# Side-chain swaps in a nanobody designed against RsbS

The target is bacterial RsbS, a negative regulator of sigma-B.

Target sequence: MEGVLHAGGTPIVTITGCVIVAIRDDLDDQSVMHLQDELVEEVARRGARGVIIDISALEIVDTFAGRMIGSMAQMARMMNARTILVGMRPAVAMTLVELGMTLVGVETALNADKAMNLIVNDLPPVALAQ

Starting nanobody, numbered sequentially rather than by an antibody scheme: QVQLVESGGGSVQAGGSLRLSCAASGYTSGIRIIAWFRQAPGKGDERVAVILISSGDTNYADSVKGRFTISQDNAKNTVYLQMNSLKPEDTALYYCASLFQDPDDFFNMNWGQGTQVTVSS

The predicted pose of the binder on its target:
Amino acid sequence: MEGVLHAGGTPIVTITGCVIVAIRDDLDDQSVMHLQDELVEEVARRGARGVIIDISALEIVDTFAGRMIGSMAQMARMMNARTILVGMRPAVAMTLVELGMTLVGVETALNADKAMNLIVNDLPPVALAQ
Amino acid sequence: QVQLVESGGGSVQAGGSLRLSCAASGYTSGIRIIAWFRQAPGKGDERVAVILISSGDTNYADSVKGRFTISQDNAKNTVYLQMNSLKPEDTALYYCASLFQDPDDFFNMNWGQGTQVTVSS
Repeated sequence: MEGVLHAGGTPIVTITGCVIVAIRDDLDDQSVMHLQDELVEEVARRGARGVIIDISALEIVDTFAGRMIGSMAQMARMMNARTILVGMRPAVAMTLVELGMTLVGVETALNADKAMNLIVNDLPPVALAQ
Repeated sequence: QVQLVESGGGSVQAGGSLRLSCAASGYTSGIRIIAWFRQAPGKGDERVAVILISSGDTNYADSVKGRFTISQDNAKNTVYLQMNSLKPEDTALYYCASLFQDPDDFFNMNWGQGTQVTVSS
């Protein structure tokens, strides 16, 4: 089942059992709360097997962004769905690794197509370079 | 603040039944989701069952579908896990978790301490 839903101006796209959300760098607290509410309902409604979070718009991952991603991952884990980050800029990826900042239960993939392939085909996580 | 307390664990022979309880206290109005997890010796956590508090929608792990049922009693702020046709591989520490939302904040998880279930052949 496929579709597009807007949660406070943030599109939530559902394709083939995957729910895809692109995180904007201008989201405020109220917009994030609306996004979280709509995401829970969409994952439940679709029986989603994975949540794909596109962070290509983020130049940095600060504490707010990290907590937001972690919040979505906790929800996905409760719903037995995988969480996969895509679109990490090289600087962001290095920051997460170098700071030892691990988001529990969060996987990574190069792009949404790769992430969907992992979810749809029930493939194991891709190991990060050490 | 939300506190979760599990009860109802114990030992049972294969084919038997148990009912686990997850009693929530504190700021229970913020709870969005309650789920049961289990951790068998030497294995990672497995999400067994989940209930969305507002809609009552449920979902189950494939390993327990048709045998386990999650339900809620809103008057007691308690969620139950009815476990039927138990197998030795169901032996695990069972614990509940809540996904709750403080006003104007992100989702957070809170965990119970767990209750042991042992199924003997």

All structures and effects on binding described here are computed predictions, and none was measured in a laboratory.

## 1. D105N + F107R

Both swaps lie in the binder's CDR3 loop. D105 forms a salt bridge with target R67, while F107 rests against target Q36, V40, S71 and M75. The pair is predicted to weaken binding, so the starting design is retained.

N105 hydrogen-bonds to target D29, and binder D104 takes over the bridge to R67. R107 pairs with target D37 but gives up the ring's packing, and binder A35 and A97 lose touch with target M78. The new polar contacts probably do not repay the lost hydrophobic ones.

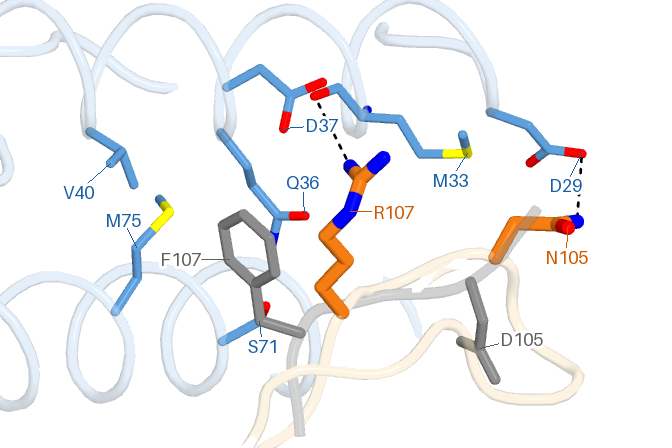
D105N + F107R near target D29, D37, V40 and M75, with old side chains in gray, new ones in orange and target residues in blue. In every panel, a dashed line is a polar contact in that particular model; the text follows the consensus of the predictions, so the two can differ.

## 2. F106Y

In CDR3, F106 nestles among target V32, M33, F64, R67, M68 and S71. With tyrosine in its place, predicted affinity is lower, and the swap is dropped.

The added hydroxyl hydrogen-bonds to target D29, but the ring loses M33, M68 and S71. Satisfying the hydroxyl may draw the ring out of its seat in this largely nonpolar patch.

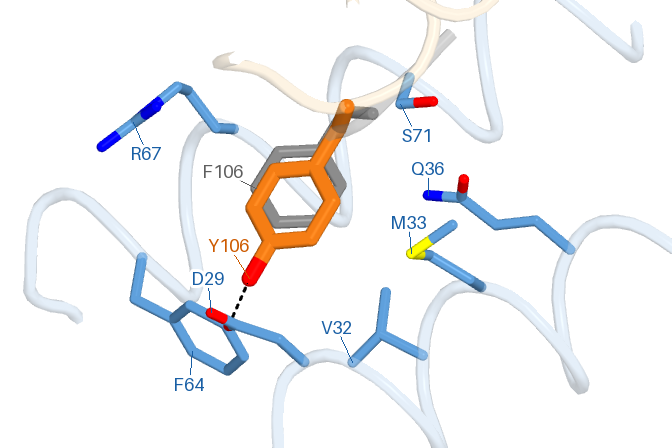
F106Y among target D29, V32, M33, F64 and R67.

## 3. A35Y + F106Y

This variant combines the same swap of the well-packed F106 with one at CDR1 residue A35, whose methyl group touches target M78. The modelled interface deteriorates sharply, and the starting design stays.

The binder can no longer be placed reliably on the target, so new contacts cannot be assigned. Since F106Y alone costs less, A35Y likely adds to the damage, perhaps because there is little room for a ring beside M78.

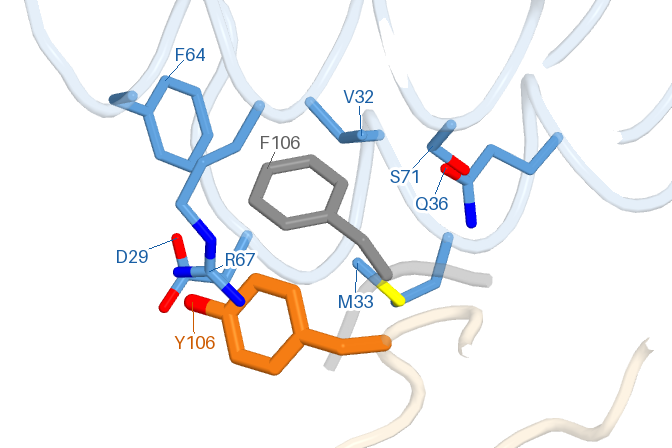
F106Y near target V32, F64 and R67, with the variant superimposed on the earlier design's pose.

## 4. D105G

Glycine removes the CDR3 side chain that pairs with target R67. The swap is predicted to strengthen binding, and this variant becomes the best design so far.

G105 only grazes target V32, M33 and Q36, but binder D102 and D104 now both form salt bridges with R67. Binder M109 also gains a backbone hydrogen bond with target Q74. Glycine's flexibility plausibly lets the loop settle so that neighbouring acids take over the charge pairing.

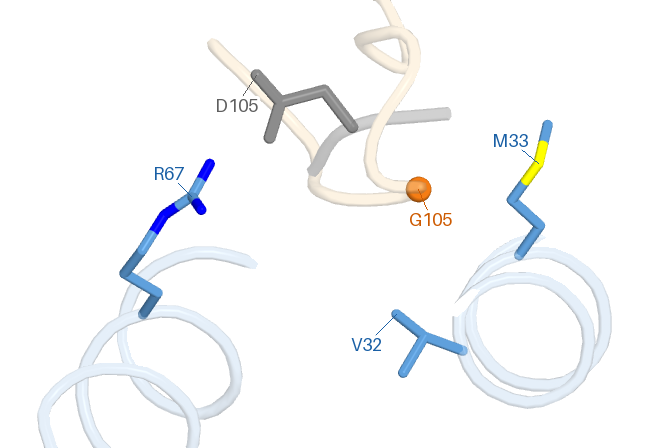
D105G beside target V32, M33 and R67.

## 5. A97L + M109T

At the two ends of CDR3, A97 touches target M78, and M109 lies across target Q74, R77 and M78. Predicted affinity is much lower, and neither swap is kept.

L97 still meets M78, whereas T109 reaches only Q74 and lacks the backbone hydrogen bond. Binder L52 also parts from target M79, and W111 from R77. Threonine may be too short to replace methionine, or leucine may crowd M78; the variant does not separate these effects.

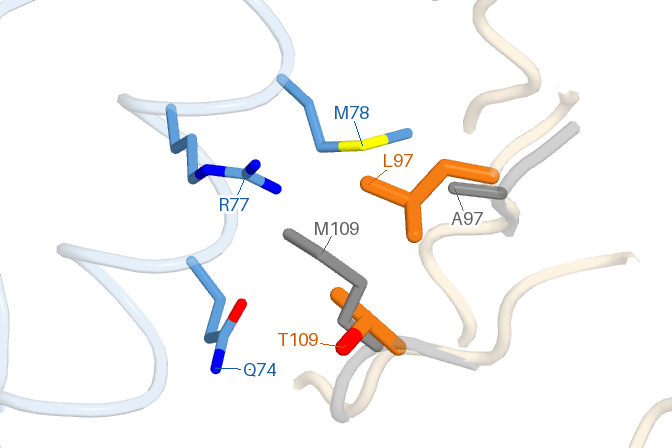
A97L + M109T with target Q74, R77 and M78.

## 6. I33A + D57I

CDR1 residue I33 leans on target M78 and M79, while CDR2 residue D57 has no lasting contact with the target. The modelled interface improves, and both swaps join D105G in the best design so far.

A33 only brushes the two methionines, which binder V50 now contacts, although A97 loses M78. I57 lies against target A44 and R45, and binder L52 gains target E41. Isoleucine may extend the nonpolar footprint while alanine lets CDR2 approach, but neither can be credited alone.

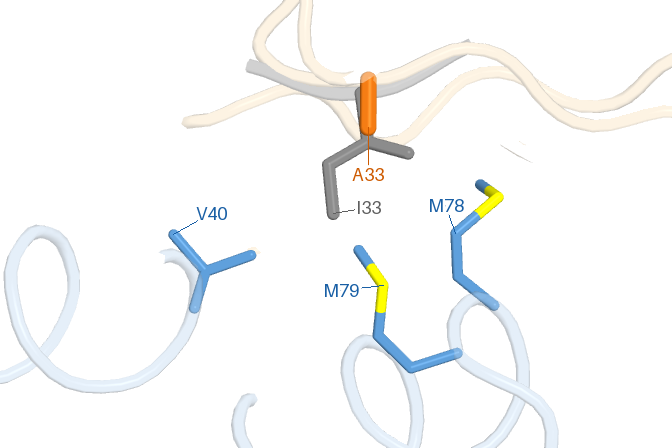
I33A near target V40, M78 and M79.

## 7. R32A + L52D

R32 in CDR1 makes only marginal contact with target D37 at this stage, and L52 in CDR2 sits against target E41, A44 and M79. The swaps are predicted to diminish binding greatly and are discarded.

A32 has no stable partner, and D52 puts a negative charge next to E41, which loses its hydrogen bond from binder S55. Repulsion and lost leucine packing are likely causes, possibly compounded by removing a positive charge near this acidic stretch of helix.

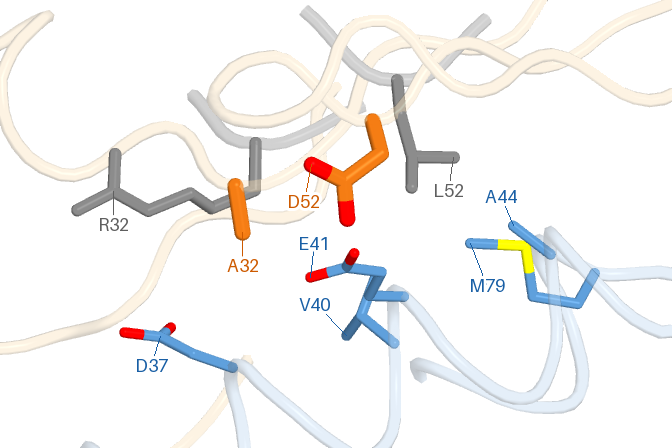
R32A + L52D with target D37, E41, A44 and M79.

## 8. T58I

T58 in CDR2 makes no persistent contact with the target. Predicted affinity is essentially unchanged with isoleucine, and the best design so far keeps threonine.

I58 finds no partner either. Extra hydrophobic surface presumably offers little at a position that does not engage the target.

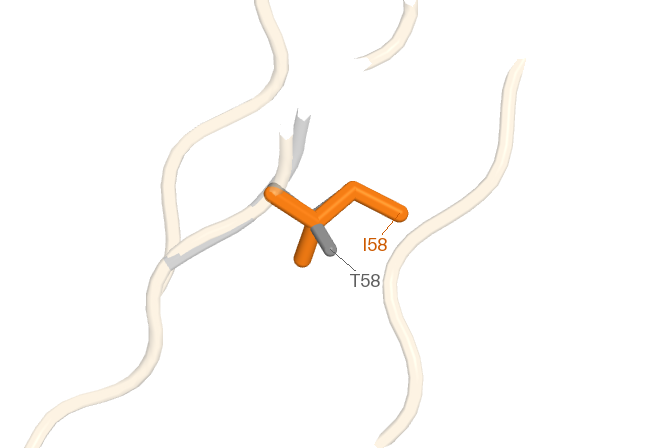
T58I, with no target residue near enough to be drawn.

## 9. A35Y + S55D

A35 in CDR1 touches target M78, and S55 in CDR2 hydrogen-bonds to target E41. This combination is predicted to weaken binding severely and is not carried forward.

No dependable binding geometry emerges, so any explanation is tentative. Both variants containing A35Y share this behaviour, which suggests crowding at M78. Aspartate could also contribute by replacing a hydrogen-bond donor with a charge that repels E41.

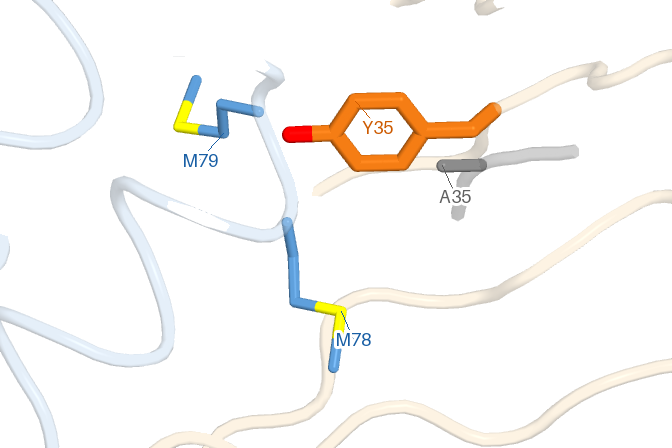
A35Y beside target M78 and M79.

## 10. D102E

D102 is one of the CDR3 acids paired with target R67, and glutamate lengthens it by one methylene group. The modelled interface neither improves nor deteriorates appreciably, so aspartate stays.

E102 loses the salt bridge and merely skims target M33. Binder D104, meanwhile, no longer sits close to the like-charged target D29. That relief may offset the loss, or the bridge may simply contribute little.

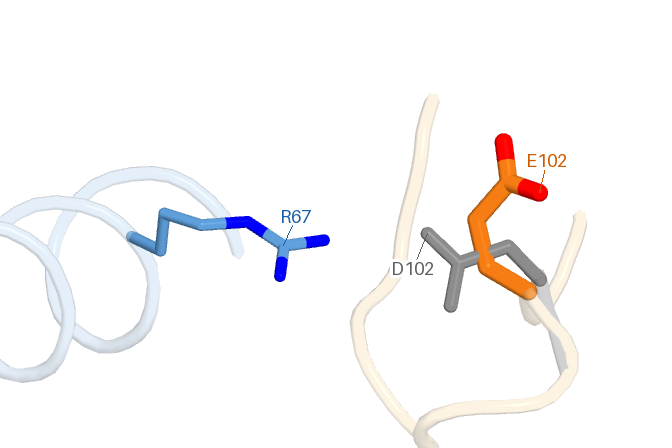
D102E and target R67.

## 11. G30S + Q101D

G30 in CDR1 has no regular target partner, whereas Q101 in CDR3 contacts target M33 and hydrogen-bonds to target D37. Predicted affinity stays about level, and the swaps are set aside.

Neither new residue engages the target steadily. Binder G105 gains a backbone hydrogen bond with target Q36, and D104 settles against target R67, away from D29, while binder V50 loses target M78. These gains and losses appear to cancel.

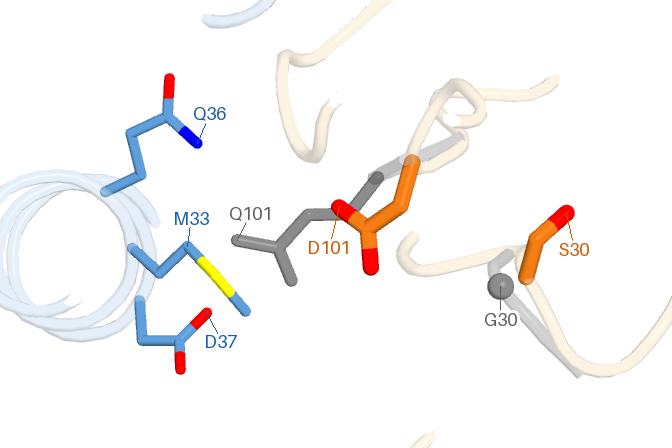
G30S + Q101D with target M33, Q36 and D37.

## 12. L52M + S55N

Within CDR2, L52 covers target E41, A44 and M79, and S55 donates a hydrogen bond to E41. The pair is predicted to leave binding much as it was and is not adopted.

M52 lies on target V40 and A44, N55 preserves the hydrogen bond, and binder R32 forms a salt bridge with E41. Each swap conserves the chemical character of its position, which probably explains the tolerance.

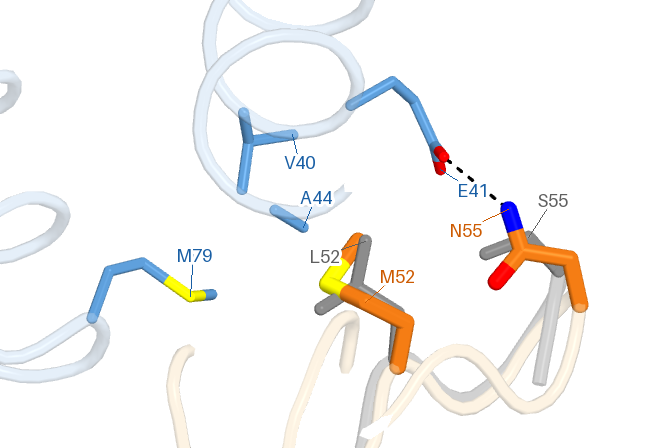
L52M + S55N against target V40, E41, A44 and M79.

## 13. G30S + Q101V

The unengaged G30 of CDR1 again becomes serine, and valine replaces Q101, the CDR3 partner of target M33 and D37. Predicted affinity is higher, and both swaps enter the best design so far.

Neither S30 nor V101 holds a target contact. Binder G105 gains a backbone hydrogen bond with target Q36, binder N108 hydrogen-bonds to target Q74, and D104 moves clear of target D29, though M109 loses target R77. This variant differs from variant 11 only at position 101, so valine is favored over aspartate there. The effect is probably indirect, through loop shape or charge.

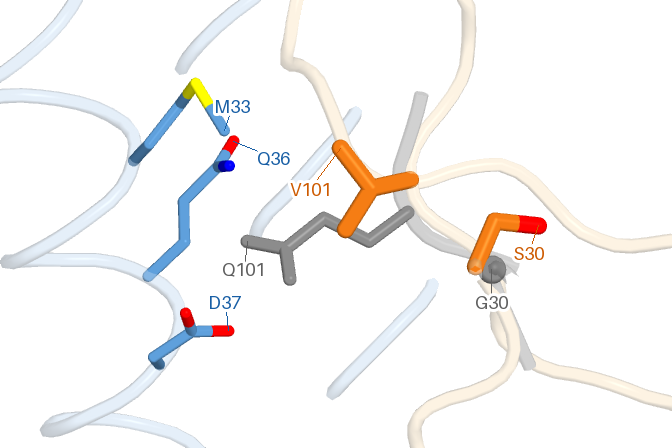
G30S + Q101V with target M33, Q36 and D37.

## 14. T58I + N108A

T58 in CDR2 does not engage the target, while N108 in CDR3 hydrogen-bonds to target Q74. Predicted binding shows little change, and neither swap is retained.

I58 again has no partner, A108 scarcely reaches Q74, and binder F37 loses contact with target R77. The N108 hydrogen bond thus seems dispensable, as polar contacts often are when water can substitute for them.

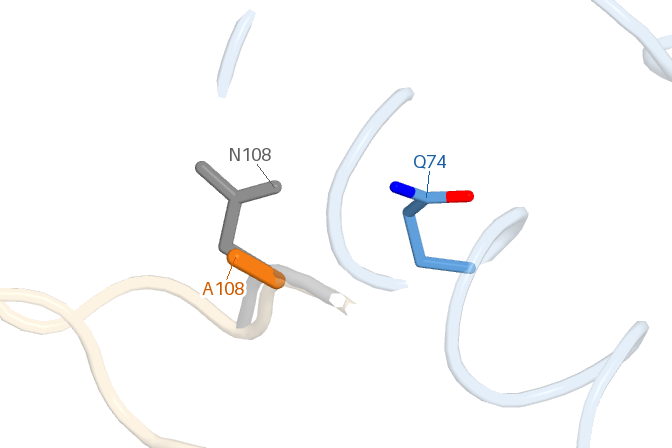
N108A next to target Q74.

## 15. V50T

V50 in CDR2 rests on target M79, and threonine offers a similar shape with a hydroxyl group. Predicted affinity is about the same, so valine remains.

T50 keeps the M79 contact and hydrogen-bonds to the backbone of target M78, while binder framework residue R47 loses its own bond to that backbone. Trading one donor for another likely yields little net benefit.

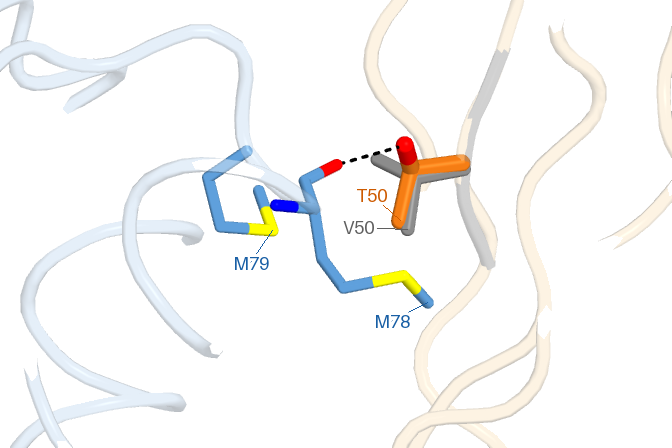
V50T beside target M78 and M79.

## 16. A35F + F107L

A35 in CDR1 abuts target M78, and F107 in CDR3 spans target Q36, V40, S71 and M75. The modelled interface deteriorates markedly, leaving the best design so far in place.

F35 reaches target M78 and M79, but binder framework residues F37 and D45 lose their packing and salt bridge, respectively, with target R77. L107 keeps Q36, V40 and M75 but loses S71. A bulky ring at position 35 may pry the framework away, although this variant alone cannot apportion the loss.

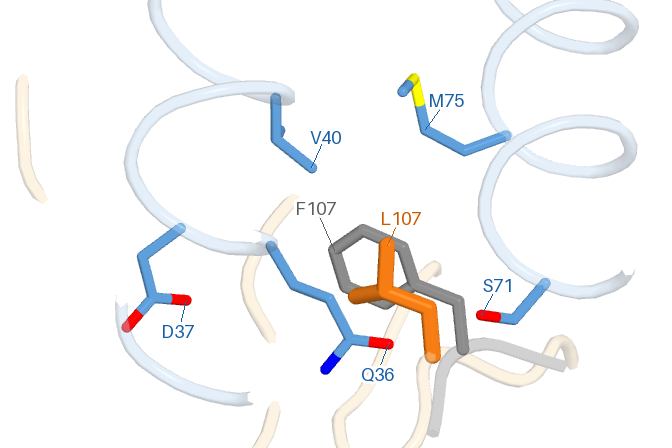
F107L among target Q36, V40, S71 and M75.

## 17. A33S + F107L

Here the same swap of F107, with its contacts from target Q36 to M75, accompanies serine at CDR1 residue A33, which lightly touches target M78 and M79. Predicted affinity holds roughly steady, and the variant is not taken forward.

S33 remains marginal, and L107 makes both packing contacts and backbone hydrogen bonds with target Q36 and S71. Leucine therefore appears adequate at position 107, which points to A35F as the main liability in variant 16.

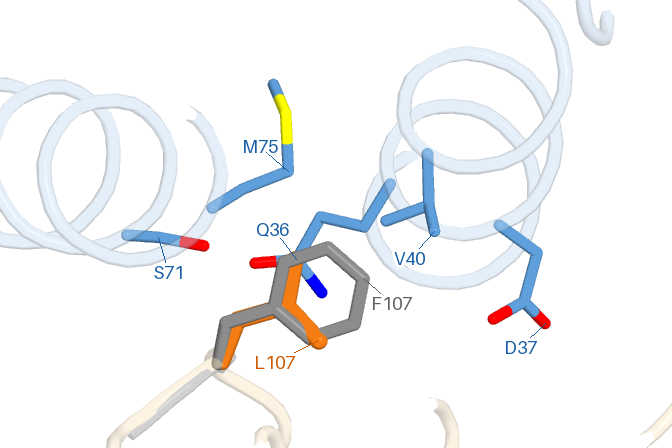
F107L with target Q36, D37, V40, S71 and M75.

## 18. F106W + F107S

Of these adjacent CDR3 rings, F106 contacts target V32, F64, R67, M68 and S71, and F107 covers target Q36, V40, S71 and M75. Replacing both is predicted to diminish binding substantially, and both phenylalanines are kept.

W106 occupies much the same patch, gaining target M33 and losing S71. S107 makes backbone hydrogen bonds with Q36 and S71 but supplies no packing, and binder I57 loses target R45. The vacated nonpolar surface is a likely cause, though tryptophan's bulk may contribute.

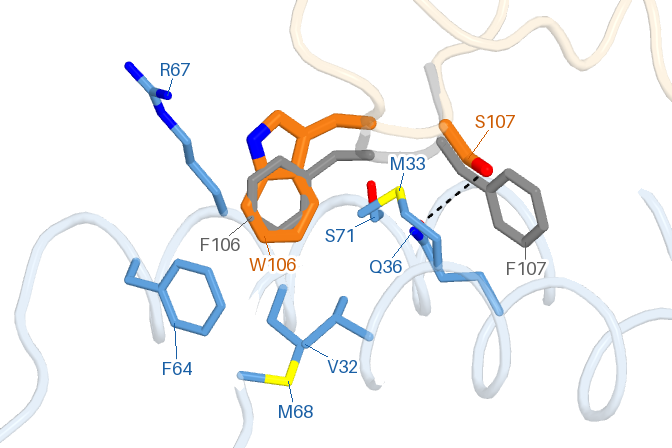
F106W + F107S among target V32, Q36, F64, M68, S71 and M75.

## The final design and what the predictions favor

The best design overall is variant 13, which carries G30S + I33A + D57I + Q101V + D105G. Its predicted affinity is much higher than that of the starting nanobody, and its interface is modelled with confidence.

Final sequence: QVQLVESGGGSVQAGGSLRLSCAASGYTSSIRAIAWFRQAPGKGDERVAVILISSGITNYADSVKGRFTISQDNAKNTVYLQMNSLKPEDTALYYCASLFVDPDGFFNMNWGQGTQVTVSS

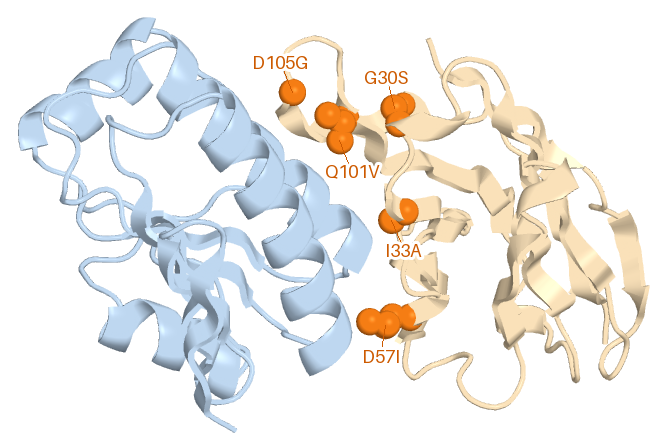
The final complex, with the target in pale blue, the binder in pale orange and side chains that differ from the start as orange spheres.

The predictions favor a binder that covers the methionine-rich helical surface of RsbS with closely fitted nonpolar side chains. Binder position 106 is best served by phenylalanine, against target V32, F64 and M68, and position 107 by phenylalanine or leucine. Target M78 is surrounded by binder A35, F37, L99 and M109, an arrangement that appears to need a small residue at 35. Framework residues also take part, with F37, D45 and W111 holding target R77.

In CDR2, the predictions favor hydrophobic residues at 52 and 57 near target A44, the latter tested only together with alanine at binder position 33, and a neutral hydrogen-bond donor at 55 for target E41. Charges complement the target, with binder R32 facing D37 and binder D102 and D104 facing R67. Glycine at 105 and valine at 101 seem to help by letting the rest of CDR3 make better contacts.

The changes to avoid, several inferred from paired swaps, are aromatic rings at binder position 35, tyrosine at 106, polar or charged side chains at 107, acids facing target E41, and A97L combined with M109T. On this surface, the predictions favor preserving hydrophobic packing over exchanging it for a new hydrogen bond or salt bridge.